Editing a minibinder against a DUF4259 protein

The target is a DUF4259 domain-containing protein from Oxalobacteraceae.

Target sequence: MRKPIILLALLFFSKLTWAGAWGANAFENDDALDWLSVCTKVQGSDAVSDALNAVLKSEFVEVDVGAAGIAAAEIVAAKRGQPSSELPEDARTCIARLHKVESLAARARTVVQKVMNPKTSELAAEWANNGSKAWQASLADLAKRLAR

Starting binder: SKFMKFLKNPKVQRLMALMEDFRRGKVSYREFKKRFMAIMEELEPDVEEDPENLEHLAVIMEDFLNQ

Predicted complex (target, then binder):
Amino acid sequence: MRKPIILLALLFFSKLTWAGAWGANAFENDDALDWLSVCTKVQGSDAVSDALNAVLKSEFVEVDVGAAGIAAAEIVAAKRGQPSSELPEDARTCIARLHKVESLAARARTVVQKVMNPKTSELAAEWANNGSKAWQASLADLAKRLAR
Amino acid sequence: SKFMKFLKNPKVQRLMALMEDFRRGKVSYREFKKRFMAIMEELEPDVEEDPENLEHLAVIMEDFLNQ
């Protein structure tokens, strides 16, 4: 006989994890957090530039590439004095190691625009199917912070 | 209430702290799932003793999903 506590847990995880996400903010998904762990361990400036460039090089941005690109854009915004209130603690290490961030701001804005477009981004297409208002508001706010 | 007593259970407290750590980005989804399932197995005797505890767990989980 299957134990009901295990069935409850399976139901919980099926609701929690469409595309590995549990919320609409930039770090509320596994792909962003996996990228962040890389950023904190490898000399952070390369990790940020690499994540942004991976989006720009993509003809169609896959979910993991898009999530990492948005996370990197949030790091750029935070280094420029415009942090999200939702930054995880580990982001501080990545921000502190970031150098020459001003040259990345325009690139980060382009990344955000590309990830927001469902014609170029799997992440945007998936959010469109699952109610995208909070997600789009989060990215619009990020784009504004990057323009300041 | 029975729900409030259940919330004071140390195993439930660890579950709720883990859920908060996950929301704040301190643990990966993979590690969260591993630790979450382990705590749920620790809670199995509590559910066997009082089946209402399964409903209490469902409420805790629903609150987390709704943030």

Every structure here is computed, and so is every verdict on whether an edit strengthens, weakens or preserves binding; none is measured.

Step 1. The starting binder is our first reference, and the edit is R30A. Binder Arg30, in helix 3, only grazes the target's Asp30. Given R30A, the model would expect essentially unaltered binding. Ala30 has no lasting contact with the target, and binder Val47 slips away from target Ile5. The arginine seems to contribute little in this design, and the reference stays as it is.

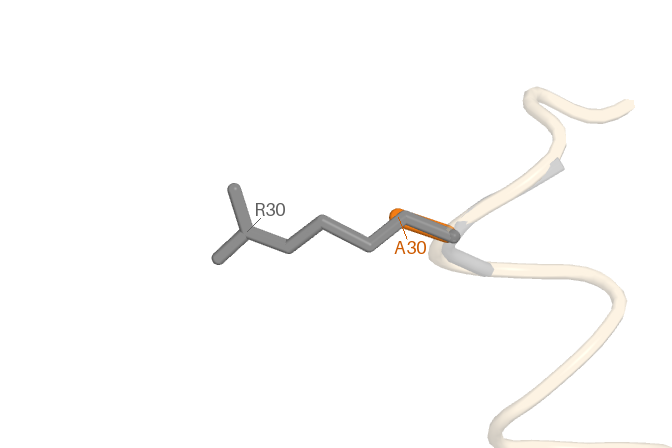
R30A with the old binder laid onto the new pose, the old side chain gray and the new one orange; target residues, blue in these close-ups, are too distant to be drawn. Dashes in these pictures mark polar contacts in a single prediction; the text follows the consensus of the predictions, so the two can differ.

Step 2. M61G, L65E and Q67E come together. In binder helix 4, Met61 rests against target Leu8 and Phe12, and Leu65 against Phe12, Lys15 and Leu16, while the terminal Gln67 has no regular partner. These edits may leave the binder less potent than the reference. The model cannot place the variant reliably, so there are no new contacts to read. Removing one nonpolar side chain and putting a charge on another beside Phe12 could be costly, and glycine tends to destabilize helices, but the blame cannot be divided. All three are dropped.

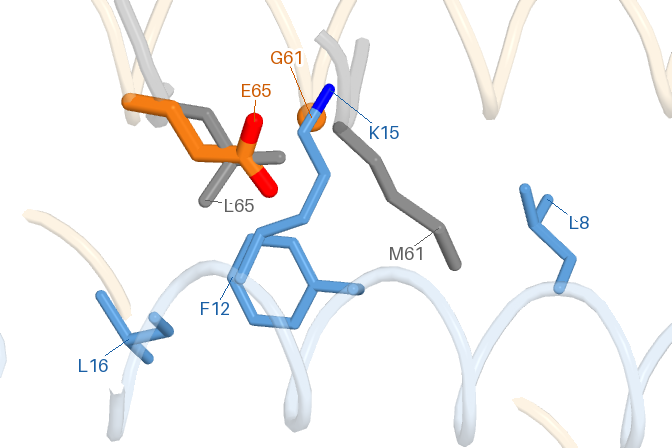
L65E and M61G, with target Leu8, Phe12, Lys15 and Leu16.

Step 3. V27I enlarges a residue in the binder loop before helix 3, where Val27 makes no consistent contact with the target. The variant is predicted to be about affinity-neutral. Ile27 just reaches target Leu33, probably too lightly to bury much surface. Valine stays.

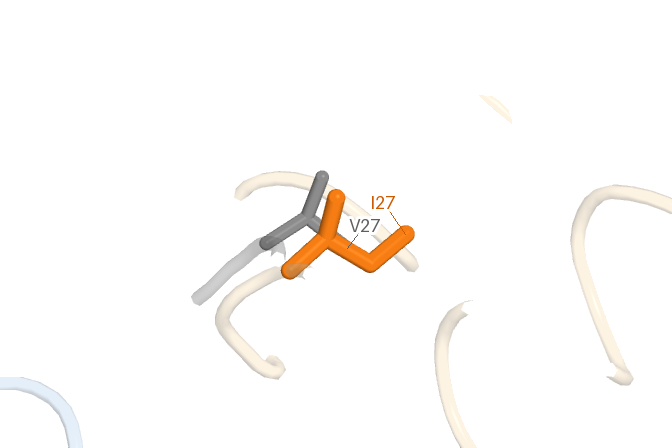
V27I, with no target residue near enough to be drawn.

Step 4. A58H replaces a helix 4 alanine that sits against target Leu8. When it is introduced, the modelled complex is about as tight as before. His58 meets the same leucine and finds no further partner, which suggests that this position has room for a larger side chain but little use for one. The edit is not kept.

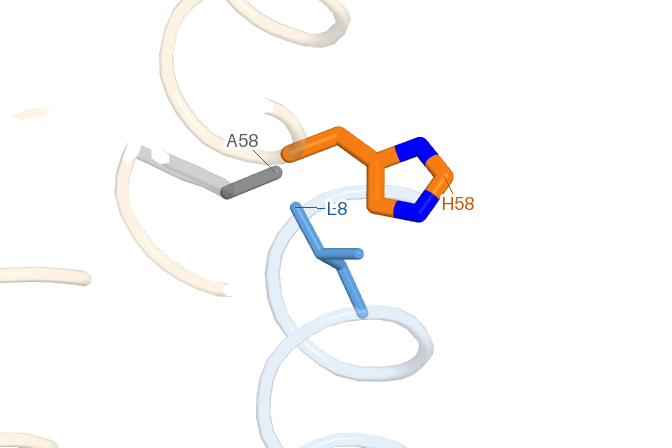
A58H beside target Leu8.

Step 5. Next are P10E, R30K and A58K. Binder Pro10, in helix 2, does not engage the target, Arg30 brushes target Asp30, and Ala58 touches Leu8. The trio probably makes little difference to predicted binding. Glu10 and Lys30 hold no target contacts, and binder Tyr29 stops leaning on Asp30. Lys58 still lies against Leu8, presumably through the hydrocarbon part of its side chain. The reference is unchanged.

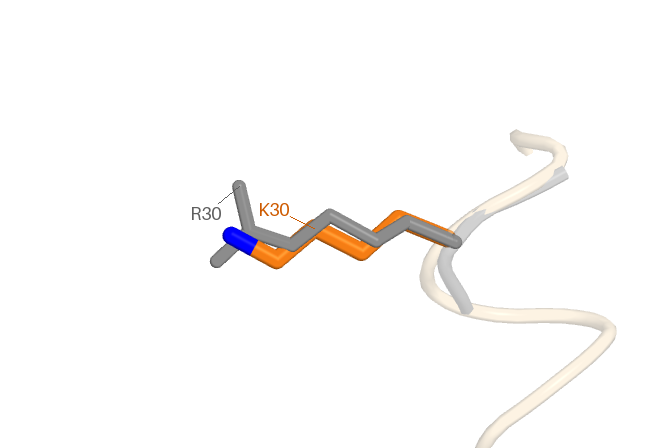
R30K with the old binder laid onto the new pose; no target residue is close enough to appear.

Step 6. This step combines F36Y, L43Y and L54H. In binder helix 3, Phe36 lies against target Phe12 and Phe13, and Leu43 skims Ile5. Leu54, in helix 4, covers Pro4, Ile5 and Leu8. Given these edits, the model would expect diminished binding. No trustworthy arrangement of the complex emerges. Each edit brings a polar group toward a greasy stretch of the target's first helix, where it might be buried without a hydrogen-bond partner, though no single culprit can be identified. The set is discarded.

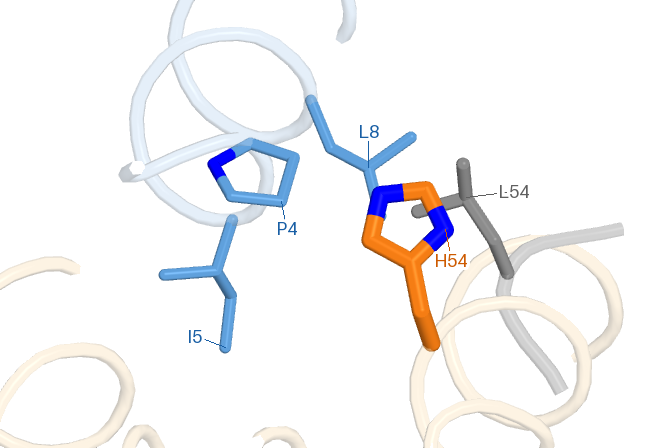
L54H with target Pro4, Ile5 and Leu8.

Step 7. S28H changes the loop residue just before binder helix 3. Ser28 has no stable contact with the target. The model suggests this edit may make the binder far more potent than the reference. His28 settles against target Asp30 and Leu33 and hydrogen-bonds to both the side chain and the backbone of Asp34. Binder Arg30 now forms a salt bridge and a backbone hydrogen bond with target Asp30, and Met37 reaches Phe13, while Tyr29 gives up its packing against Asp30. Histidine offers both a flat ring and hydrogen-bonding nitrogens, which likely suits this mix of leucine and aspartates, and it appears to bring the arginine into play. This design becomes the reference.

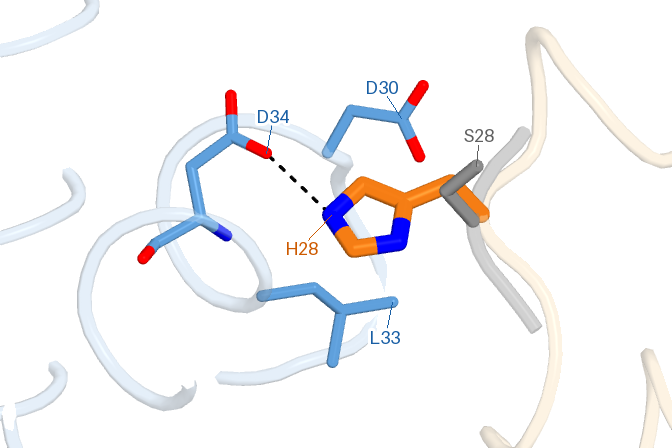
S28H with target Asp30, Leu33 and Asp34.

Step 8. M40A shortens a helix 3 methionine that contacts target Ile5 and Ala9. The computed effect on affinity is roughly neutral. Ala40 retains only Ile5, but binder Phe36 picks up target Ala9, Met37 picks up Leu10, and Leu57 picks up Leu8, while Phe22 loses Leu16. The neighbors seem to compensate for the missing bulk. The reference keeps Met40.

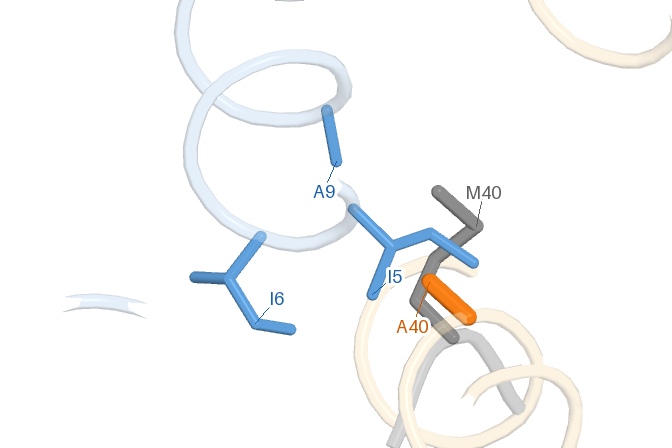
M40A with target Ile5, Ile6 and Ala9.

Step 9. E62K reverses a charge in binder helix 4, where Glu62 has only a glancing contact with target Lys15. With it in place, the predicted complex is scarcely different in strength. Lys62 makes no persistent contact, and a flexible surface lysine can probably just turn away from a like charge. The edit is left behind.

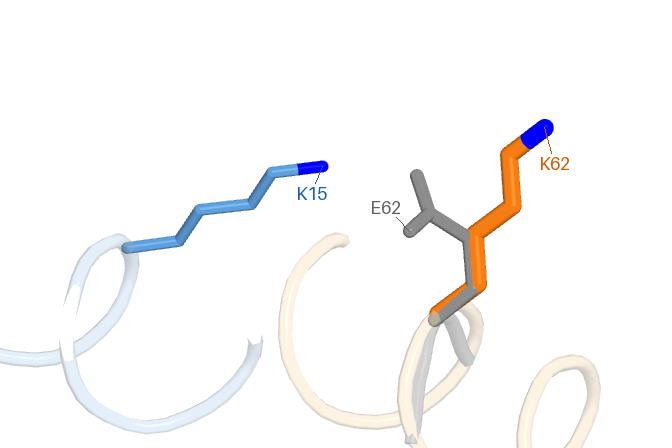
E62K near target Lys15.

Step 10. R30A returns, now on the reference carrying His28. Here binder Arg30 makes salt bridges with target Asp30 and Asp34, plus a backbone hydrogen bond to Asp30. The edit probably impairs binding severely, according to the model. Ala30 holds none of these contacts, and His28 loses both its packing against Asp30 and its hydrogen bonds to Asp34. A new salt bridge from binder Glu62 to target Lys15 does not make up for this. Set beside step 1, the result suggests that His28 and Arg30 work as a pair, so the same edit can be harmless in one design and costly in another. Arg30 stays.

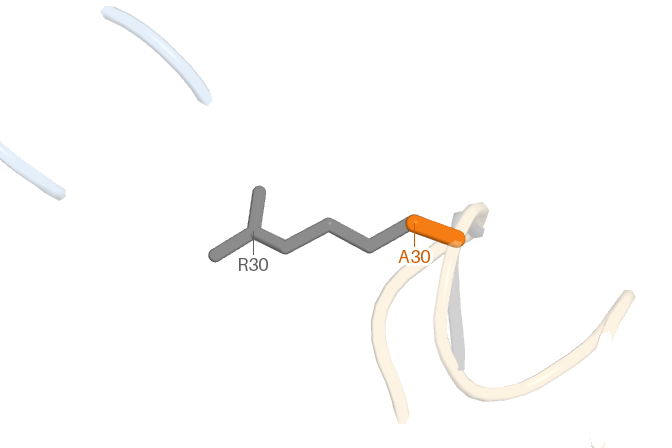
R30A with the old binder laid onto the new pose, and no target residue within drawing range.

Step 11. V27M, Y29F and M40A arrive together. Binder Val27 grazes target Leu33, and Met40 touches Ile5 and Ala9. Tyr29, in helix 3, nestles among Phe13, Thr17 and Trp22 and has a backbone hydrogen bond to Asp30. Given these edits, the model would expect improved binding. Phe29 keeps the tyrosine's contacts and adds Leu16, Met27 still only brushes Leu33, and Ala40 retains Ile5. Binder Phe36, Leu57 and Phe64 gain target Ala9, Leu8 and Leu16 respectively, while Met37 loses Ala9 and Val47 loses Ile5. A better nonpolar fit is a plausible reason, but no edit can be credited alone, and M40A by itself was neutral. All three enter the reference.

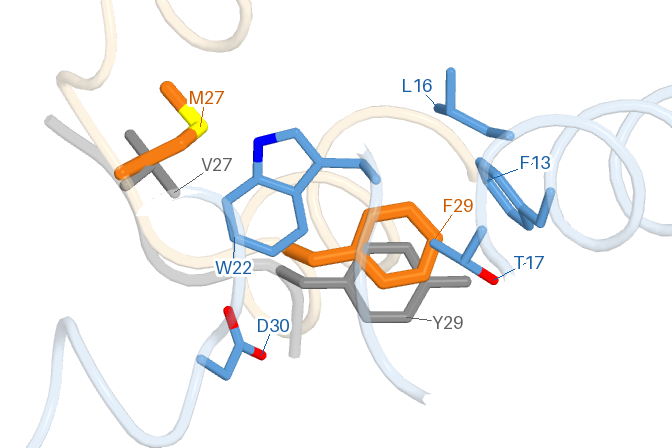
Y29F and V27M, with target Phe13, Leu16, Thr17, Trp22 and Asp30.

Step 12. M61E puts an acid where binder Met61 lies against target Leu8 and Phe12. The variant may be about as potent as the reference in the model. Glu61 touches the same residues, although binder Phe29 loses Leu16 and Ala40 loses Ile5. Glutamate's methylene groups may stand in for methionine while its charge stays near water, something the glycine of step 2 could not offer. Met61 is retained.

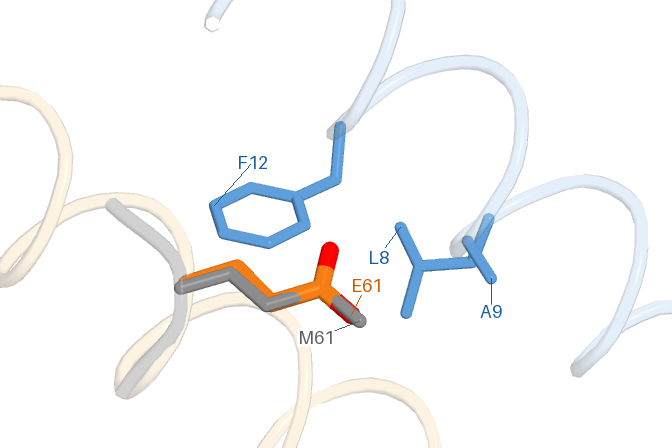
M61E with target Leu8, Ala9 and Phe12.

Step 13. The edits are F36V, E44G and L57I. Binder Phe36 spans target Ala9, Phe12 and Phe13, Glu44 in helix 3 lies alongside Lys3, and Leu57 in helix 4 meets Ile5 and Leu8. Together they are predicted to be close to affinity-neutral. Val36 keeps only Phe13, Gly44 just skims Ile5, Ile57 preserves the leucine's contacts, and binder Leu43 moves onto Ile5. The contacts do not really explain why losing so much side chain costs so little. None of these edits is adopted.

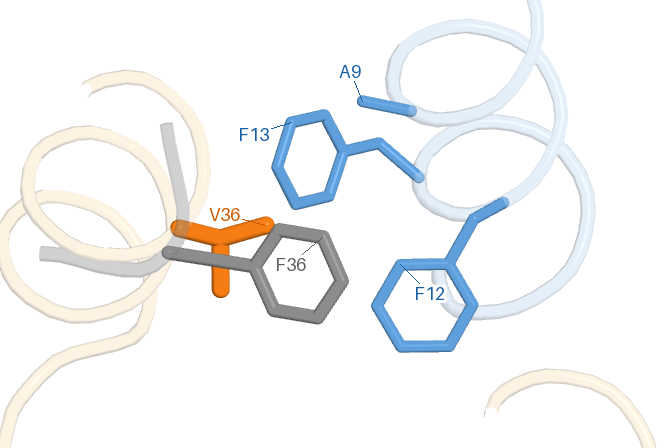
F36V with target Ala9, Phe12 and Phe13.

Step 14. This step makes F22H, F29M and E41Q. Binder Phe22, in helix 2, rests on target Trp22. Phe29 contacts Phe13, Leu16, Thr17 and Trp22, and Glu41 in helix 3 lightly touches Ile6. When these edits are introduced, the modelled complex is weaker. His22 and Gln41 keep their predecessors' contacts. Met29 holds Thr17, Trp22 and the backbone bond to Asp30 but lets go of Phe13 and Leu16, and binder Phe32 also loses Phe13. A broad ring at position 29 may fill this site better than a flexible chain, although the more polar His22 could share the blame. The reference stands.

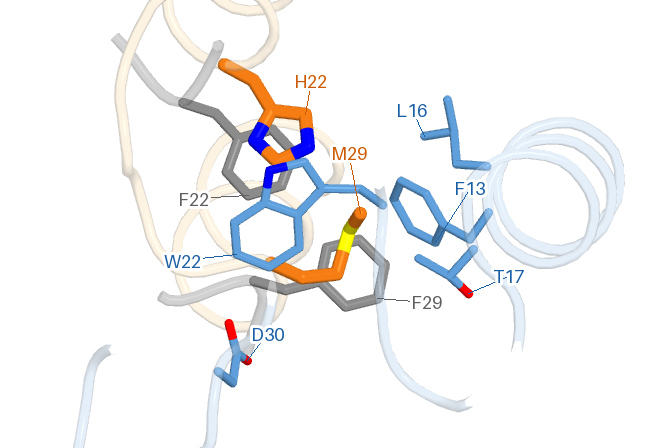
F29M and F22H, with target Phe13, Leu16, Thr17, Trp22 and Asp30.

Step 15. H28S, F29R and R30K change adjacent binder residues. His28 lies against target Asp30 and Leu33 and hydrogen-bonds to Asp34, Phe29 occupies the site between Phe13 and Trp22, and Arg30 pairs with both aspartates. The combination probably causes a large loss of predicted binding. Ser28 and Lys30 have no dependable contacts. Arg29 finds a salt bridge with Asp30 and a hydrogen bond to the Leu16 backbone, but the ring's packing is gone. Binder Phe22 also loses Trp22, while Met37 regains Ala9. The shares are unclear, but positive charge alone seems a poor substitute for the histidine, ring and arginine. The edits are rejected.

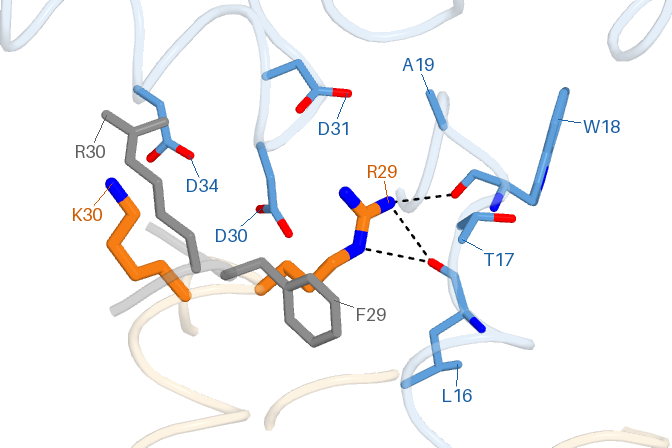
F29R and R30K, with target Leu16, Thr17, Trp18, Ala19, Asp30, Asp31 and Asp34.

Step 16. Here the edits are G25I, F29Y and L57V. Gly25, in the binder loop before helix 3, has no regular target contact. Phe29 sits among target Phe13, Leu16, Thr17 and Trp22, and Leu57 touches Ile5 and Leu8. Given these edits, the model would expect stronger binding. Ile25 reaches a fresh patch formed by target Phe27, Glu28, Leu33 and Pro88, while Tyr29 and Val57 keep the existing contacts. Binder Met37 adds Ala9 and Leu10, and Glu44 adds Pro4, whereas Ala40 loses Ile5 and Leu54 loses Leu8. The surface buried by Ile25 is the likeliest reason, though that edit is never tested alone. All three are carried forward.

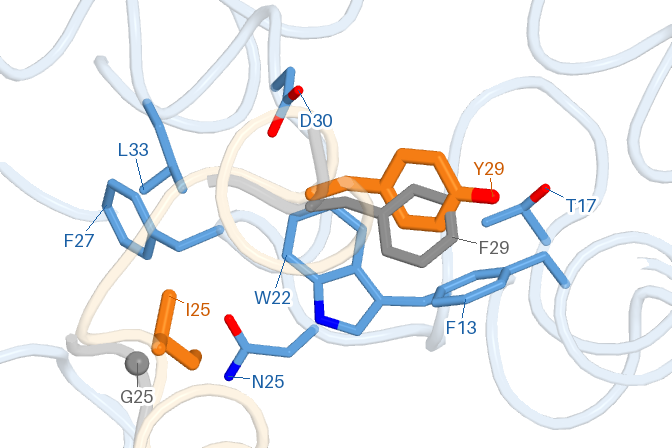
F29Y and G25I, with target Phe13, Thr17, Trp22, Asn25, Phe27, Asp30 and Leu33.

The design from step 16 is the best overall, with a confidently modelled interface and far stronger predicted binding than the start. It carries G25I, V27M, S28H, M40A and L57V, with position 29 back at tyrosine.

Final binder: SKFMKFLKNPKVQRLMALMEDFRRIKMHYREFKKRFMAIAEELEPDVEEDPENLEHVAVIMEDFLNQ

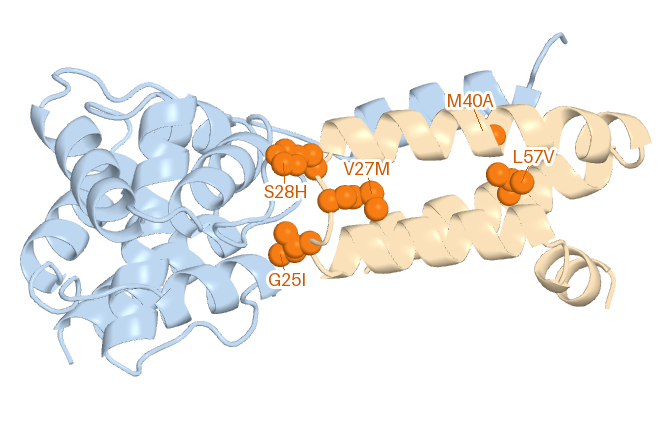
The whole final complex, with the target pale blue, the binder pale orange, and side chains that differ from the start as orange spheres.

The predictions favor a binder that covers two kinds of surface on this target. One is the nonpolar face of its first helix, from Pro4 to Leu16, covered by binder Met19, Phe32, Phe36, Met37, Leu54, Val57, Met61, Phe64 and Leu65. Mostly hydrophobic side chains suit it, with latitude in size at positions 36, 40, 57 and 58, and room for a long charged residue at 58 or 61. The other is the acidic patch at target Asp30 and Asp34, where the clearest support is for histidine at binder position 28 together with arginine at 30.

Between these surfaces, the predictions favor phenylalanine or tyrosine at binder position 29, against target Phe13, Leu16, Thr17 and Trp22. More tentatively, they favor a branched nonpolar residue at 25, reaching target Phe27, Leu33 and Pro88. They argue against breaking up the His28 and Arg30 pair, giving up the ring at 29, or making several polar or glycine substitutions at once among the residues covering the target's first helix.